User: The target is an HTH marR-type domain-containing protein from Micrococcales.

Target sequence: MSEIQSAPPAAAIAEADVPWLSDDEQRAWRAYLRGSRALEVILDAELQAVGVSLAEYELLSMLSEAPCLTMRMSKLADQTVQSRSRVTHTATRLQRRGWVERHPAPDDGRGIQLHLTDDGLAAVRFAARVHATGVQEHLIRQMDPALFRSLGDAMDKVRTHLLGEQPANYNP

Starting minibinder: MSRRELADALEDPSIWDVMRETFMEAMRRGLKSEDEVYDLAKEVWREILGDDEDADEFLRLMASFLLRLAEDANSGAQARVSARYRRRR

Predicted starting complex, target first:
């Protein structure tokens, strides 16, 4: 009986030594995948019950914390780790709702900034209590505070490895 | 009264409760006009915060905001799912 292994690219893995996950690694990995997906589904559903999607809330909350409630579209895409087209689609919906405005960026004339309107600020503040309650109930209170902080530290290591940048929430 | 004042007022948990309860009931009833949402908001405000004749302009702003929010929510899959369930019953 032969074991089936993926054929490696000729240049990438010369000895064909695939570092398969151990049983414990597979269990943790699958728990992470299922847990994070289930969390996203419920948080989105709870926000949508008050008229805001999770995708919309992500952009609104970042704008609400930005200087002058304004941020470049490219920076929003980078910080949410989303494609420019997905961020643009969400921004277009937010603009139709009257929650953001597009403005030319002052430094190059081709860049676009999003500005959070007063209605958008009301929308994010209305949704924020729902979202915070959901995060507390479905994630944070399901573990000890130290474990939750360790989860944040672990995800910061992954983000830094993949993006090679300072954390988005860096403090002085 | 301005829309910024609406946004700032939502930091008060009691005002947030009025807005949430008004929105949920407006969605349940399928309210389509600002006057209907305003009347509902006024009743919910009275129940939570008591009478306040000075709140009228604020309640109008709230109703306008909530009606727009409800119209956008109803345009999505949520309305289609609700119609499917009604048909099955």
């Amino acid at each position: 009986m032969s074991e089936i292994q993926s054929a490696p690219p000729a240049a990438a893995i010369a000895e064909a030594d695939v570092p398969w996950l151990s049983d414990d690694e597979q269990r943790a990995w699958r728990a992470y995948l299922r847990g994070s997906r289930a969390l996203e589904v419920i948080l989105d559903a709870e926000l949508q019950a008050v008229g805001v999607s999770l995708a919309e809330y992500e952009l609104l909350s970042m704008l609400s914390e930005a200087p002058c409630l304004t941020m470049r579209m490219s920076k929003l895409a980078d910080q949410t780790v989303q494609s420019r087209s997905r961020v643009t689609h969400t921004a277009t919906r937010l603009q139709r709702r009257g929650w953001v405005e597009r403005h030319p960026a002052p430094d190059d004339g081709r860049g676009i900034q999003l500005h959070l309107t007063d209605d958008g600020l009301a929308a994010v503040r209305f949704a924020a209590r729902v979202h915070a309650t959901g995060v507390q109930e479905h994630l944070i209170r399901q573990m000890d505070p130290a474990l939750f902080r360790s989860l944040g530290d672990a995800m910061d290591k992954v983000r830094t490895h993949l993006l090679g940048e300072q954390p988005a929430n860096y403090n002085p | 009264m301005s829309r910024r004042e609406l946004a700032d007022a939502l930091e008060d948990p009691s005002i947030w409760d009025v807005m949430r309860e008004t929105f949920m009931e407006a969605m349940r009833r399928g309210l389509k006009s600002e006057d209907e949402v305003y009347d509902l908001a006024k009743e919910v405000w009275r129940e939570i915060l008591g009478d306040d004749e000075d709140a009228d302009e604020f309640l109008r702003l709230m109703a306008s905001f909530l009606l727009r929010l409800a119209e956008d929510a109803n345009s999505g899959a949520q309305a289609r799912v609700s119609a499917r369930y009604r048909r099955r019953r």

Every structure and effect on binding here comes from computation, not experiment.

Would the binder substitutions F23->T and M24->I likely compromise its hold on the target?

Reply: Yes, likely severely, so the starting design remains the template for further changes. In binder helix 2, F23 rests against target V50. T23 touches both V50 and F126, while position 24 trades a graze of target A49 for one of V50. Small, polar threonine may cover this hydrophobic patch poorly, though the contacts alone don't explain the drop.

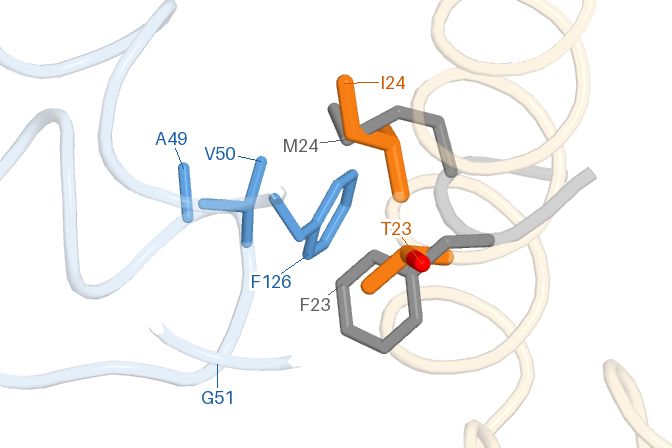
F23->T and M24->I, with old side chains gray, new ones orange, and target A49, V50, G51 and F126 blue. In every panel, a dashed line is a polar contact in that particular model; a bond that most other predictions lack is treated as absent in the text.

User: After W16->F and F23->L, is the binder predicted to bind more or less avidly?

Reply: Far less avidly, the prediction suggests. F16 keeps tryptophan's contacts with target F126, R129 and V130, but has no ring NH to hydrogen-bond to the F126 backbone. Binder L23 still reaches target V50 and adds F126. The missing bond is a plausible cause, although neither substitution is tested alone.

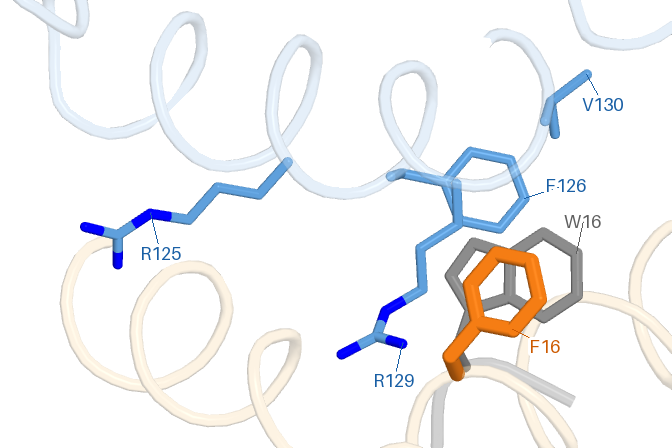
W16->F beside target R125, F126, R129 and V130.

User: Tell me what A7->E with D12->N does to computed affinity.

Reply: It lowers predicted affinity sharply, leaving no reliable bound arrangement. In binder helix 1, A7 nestles against target L121 and A122, whereas loop residue D12 only brushes target R129. A larger, charged glutamate probably fits alanine's niche badly.

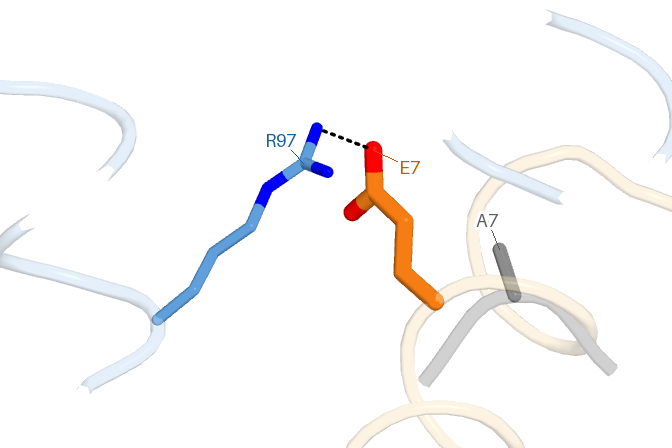
A7->E with target R97, the old binder overlaid on the new pose.

User: Are R4->K, A7->I and L69->R likely to hurt the interaction?

Reply: Yes, they likely hurt it badly, and the binder's placement becomes uncertain. In the template, R4 forms a salt bridge with target D118, and L69 in helix 4 lies against target G51, W99 and F126. Putting charge into that nonpolar patch could be costly, as could enlarging binder A7.

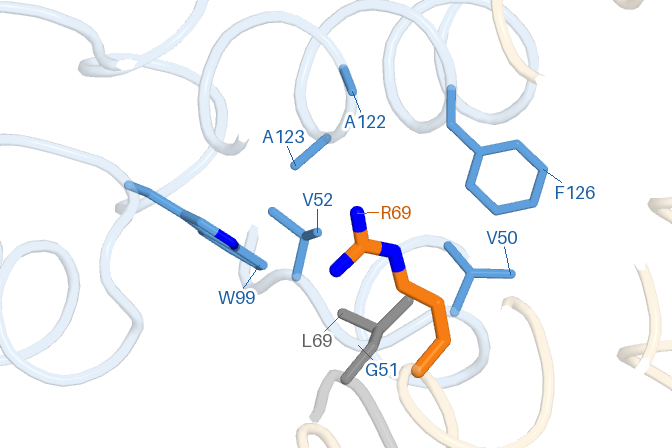
L69->R among target V50, G51, W99 and F126.

User: Predict the outcome of R3->Q and F23->L on complex formation.

Reply: It is predicted to be strongly disfavoured, with no dependable pose. Neutral glutamine cannot reproduce binder R3's salt bridge to target D119. F23->L appears in a second losing step, hinting that target V50 prefers an aromatic neighbour.

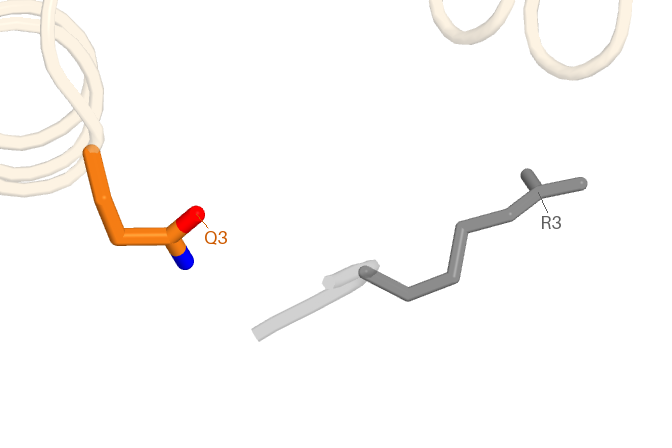
R3->Q, with the old binder overlaid on the new pose and no target residue near enough to draw.

User: Suppose someone swaps in L10->Q, F23->V and M24->R. Is that expected to be an upgrade for binding?

Reply: No, a large predicted downgrade, and the new contacts are unclear. Binder L10 lies against target A122, R125 and F126. Making it polar while shrinking binder F23 plausibly strips away hydrophobic cover.

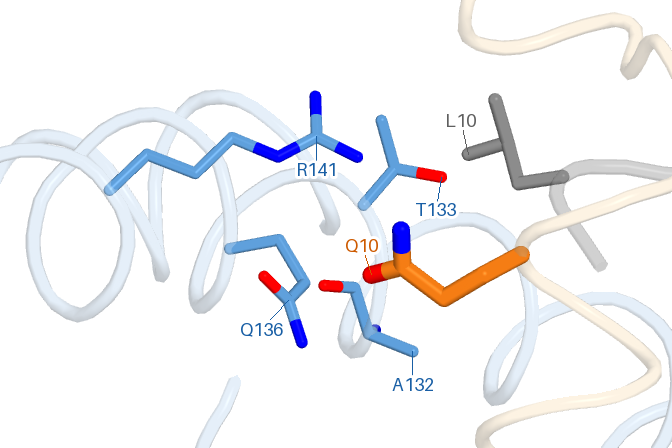
L10->Q with target A132, T133, Q136 and R141, the old binder overlaid on the new pose.

User: Would M19->A and D72->G likely compromise the binder's hold?

Reply: Unlikely; the hold is predicted to tighten, and both enter the template. A19 still touches target F126, which binder F65 now reaches too, perhaps because alanine leaves room. In helix 4, G72 gives up aspartate's salt bridge to target R97, so that bridge seems dispensable here.

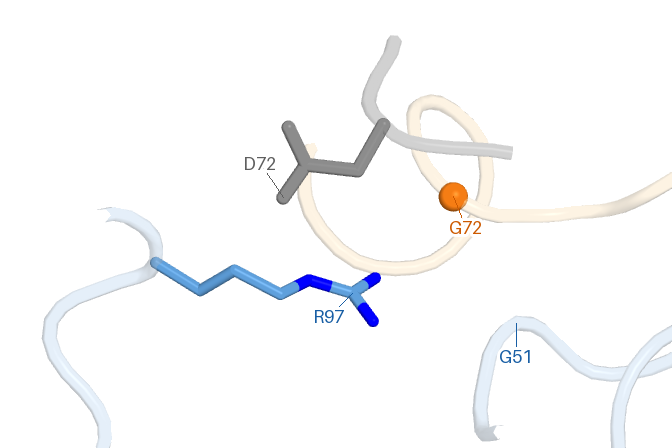
D72->G beside target G51 and R97.

User: After R68->I, N74->S, A77->I and Q78->L, is modelled binding more or less avid?

Reply: Much less avid, the prediction suggests, and no trustworthy pose emerges. In the template, R68 pairs with target D119 and Q78 touches target A49, while loop residues N74 and A77 make no lasting contact. Losing the charge pair may matter, but four simultaneous substitutions obscure the cause.

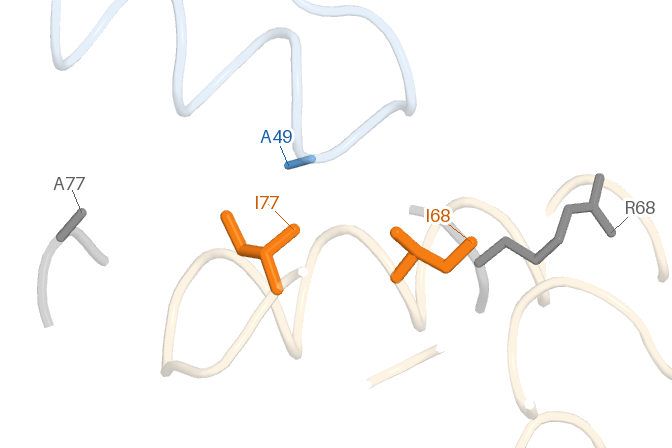
R68->I and A77->I with target A49, the old binder overlaid on the new pose.

User: Tell me what W16->Y with G72->R does to computed affinity.

Reply: It raises predicted affinity, so both are kept. Y16 preserves the hydrogen bond to target F126's backbone and the packing against F126 and R129, though it loses V130. R72 settles against target G51 and R97, which glycine hardly reaches. That added contact may outweigh having two positive charges close together.

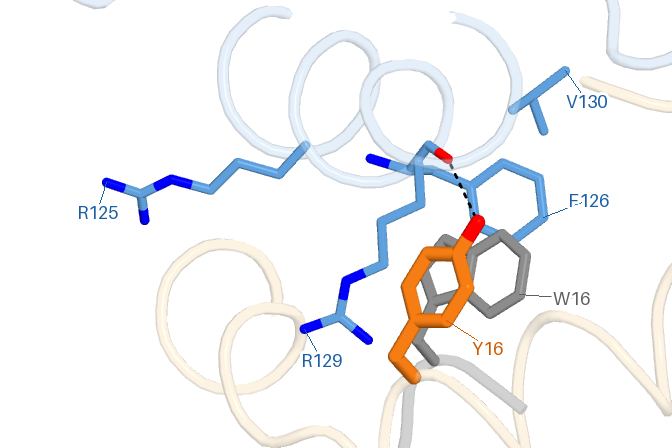
W16->Y beside target R125, F126, R129 and V130.

User: Could you say whether R3->L, F65->Y and L69->V are likely to hurt the interaction?

Reply: They likely hurt it greatly. L3 touches target D118 and D119 but forfeits the salt bridge. Y65 gains a hydrogen bond to target A123's backbone yet leaves F126, and the shorter V69 exchanges target W99 for V50. The new bond apparently cannot repay the lost charge pairing and aromatic contacts.

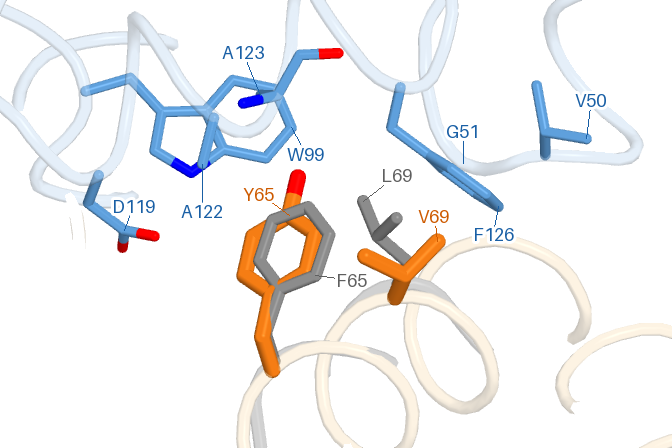
F65->Y and L69->V near target V50, W99, A123 and F126.

User: Predict how A19->L and R80->K affect complex formation.

Reply: It is predicted to be heavily disfavoured. L19 still meets target F126, but binder L66 loses its contact with that ring, suggesting crowding. In helix 5, K80 only skims the target near Q48, much as arginine does.

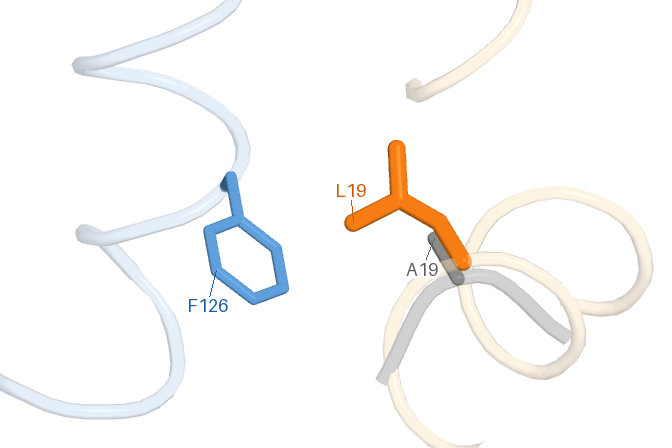
A19->L beside target F126.

User: Suppose Y16->E and R72->L go in. Would that be an upgrade?

Reply: No, a predicted downgrade. Binder E16 and D17 form salt bridges with target R129, but tyrosine's packing and hydrogen bond to target F126 vanish. L72 removes the like-charge pairing with target R97 and adds contact with W99, making position 16 the likelier culprit.

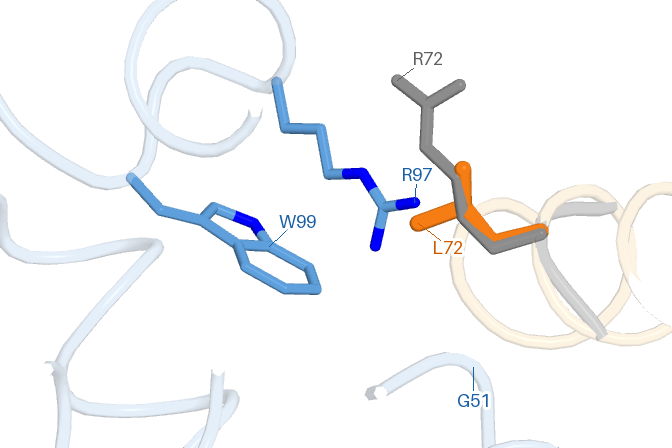
R72->L beside target G51, R97 and W99.

User: Would R3->K, L66->I and R72->Y likely compromise the hold?

Reply: Unlikely; it is expected to stay about the same, so the template stands. K3 retains the salt bridge to target D119. Y72 adds target W99 to its contacts with G51 and R97, while I66 loses target F126. The gain and loss may cancel.

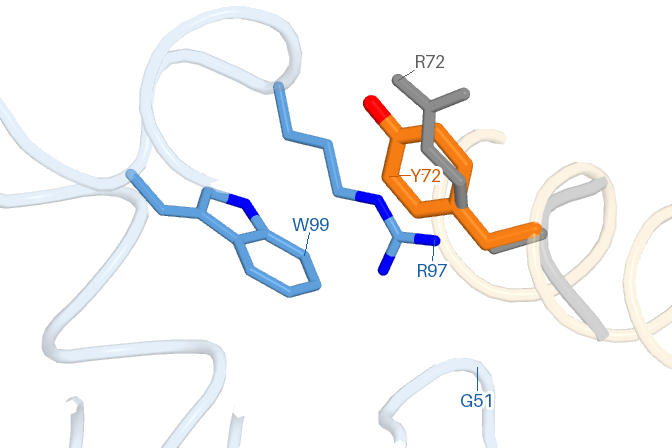
R72->Y beside target G51, R97 and W99.

User: After E11->I and Y16->F, is the binder expected to bind more or less avidly?

Reply: Less avidly, by prediction. I11 still leans on target R125 but cannot form glutamate's salt bridge. F16 keeps its contacts with target F126 and R129 yet, lacking the hydroxyl, loses the hydrogen bond to F126's backbone. Either loss could contribute.

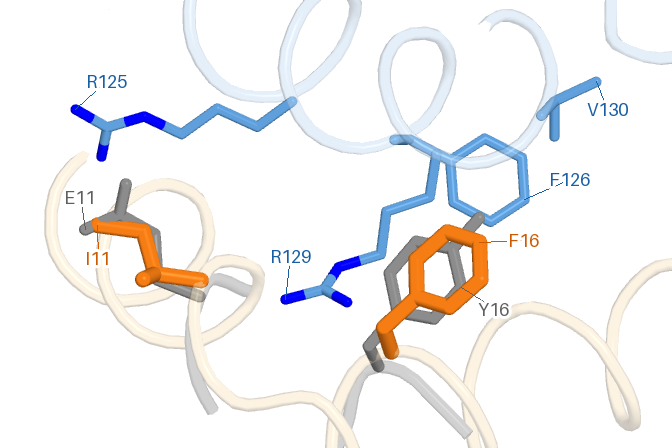
Y16->F and E11->I near target R125, F126, R129 and V130.

User: Tell me what E11->L, Q78->M, Y85->W and R88->S do to predicted affinity.

Reply: They raise computed affinity, and all four join the template. Two previously unengaged helix 5 positions now reach the target: M78 meets A49, and W85 spreads over V50, R129, V130 and T133. Binder N74 also gains a backbone hydrogen bond with target Q48, while S88 stays off the interface. The broader footprint plausibly outweighs L11's lost salt bridge to target R125.

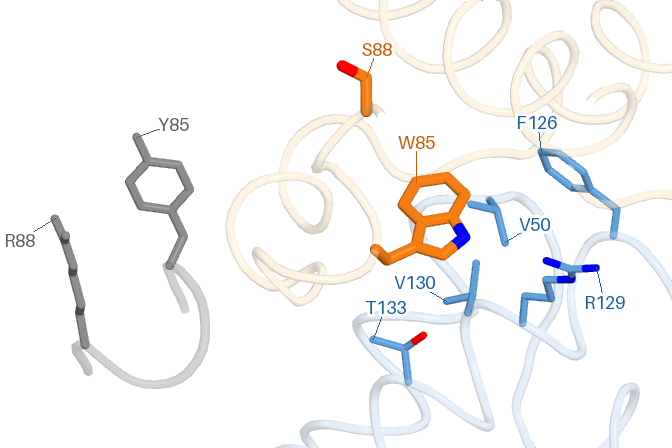
Y85->W and R88->S with target V50, R129, V130 and T133, the old binder overlaid on the new pose.

User: Are R20->F, S75->P and S82->A likely to hurt the interaction?

Reply: No, they are expected to help, and all are carried forward. F20 presses against target F126, which arginine only grazes. P75 makes no lasting contact but may stiffen its loop, and A82 loses a hydrogen bond to target E46. Binder A77 and R80 now engage that glutamate, R80 through a salt bridge, so the aromatic pairing cannot take sole credit.

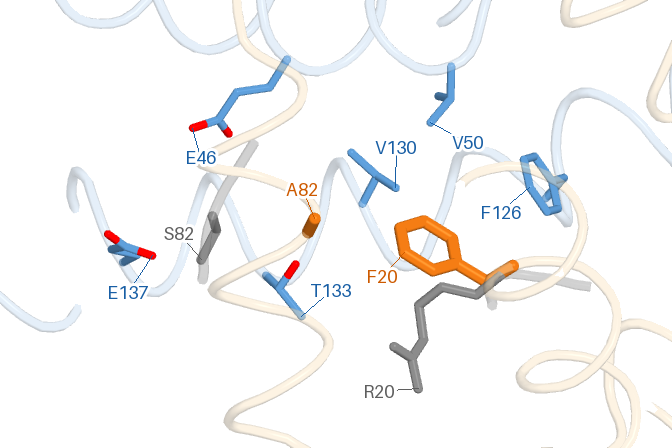
R20->F and S82->A near target E46, V50, F126 and V130.

User: Predict the outcome of N74->K and A77->E on complex formation.

Reply: It is predicted to be essentially unaffected, so neither loop substitution is kept. K74 retains the backbone hydrogen bond with target Q48 but loses the one with A49. E77 adds target I42 to its contacts with A45 and E46, perhaps an even trade.

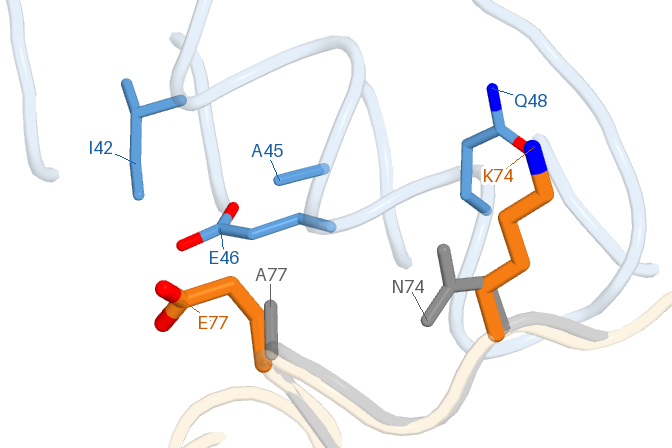
A77->E and N74->K beside target I42, A45, E46 and Q48.

User: Which design is best overall?

Reply: The template carrying E11->L, W16->Y, M19->A, R20->F, D72->R, S75->P, Q78->M, S82->A, Y85->W and R88->S. It is predicted to bind far better than the start, with a confidently modelled interface.

Final sequence: MSRRELADALLDPSIYDVAFETFMEAMRRGLKSEDEVYDLAKEVWREILGDDEDADEFLRLMASFLLRLAERANPGAMARVAARWRRSR

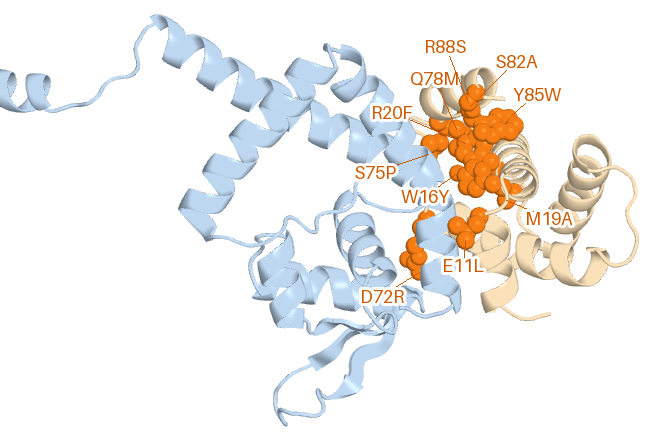
The final complex, with the target pale blue, the binder pale orange and substituted side chains as orange spheres.

User: What does this target want from a binder?

Reply: The predictions favour hydrophobic cover around target F126, V50 and W99, supplied by binder F20, F23, F65, L66 and L69, with a small residue at 19. Position 16 appears to need an aromatic ring that also donates a hydrogen bond, as tyrosine and tryptophan do. Against target A122, the favoured designs keep binder A7 small and L10 nonpolar.

Around that core, they pair opposite charges: binder R3, R4 and R68 with target D118 and D119, binder D8 and D17 with target R125 and R129, and binder R80, R84 and R87 with target E46 and E137. Binder N74, A77 and M78 extend the interface along target A45 to A49, although W85's contacts do not persist in the final model. Binder position 72 seems tolerant, accepting arginine or tyrosine.

Because the substitutions come in groups, these individual preferences are inferences. The predictions argue against shrinking binder F23, enlarging A7 or A19, putting polar side chains at 10, 65 or 69, removing positive charge at 3 or 68, and giving up the hydrogen bond at 16.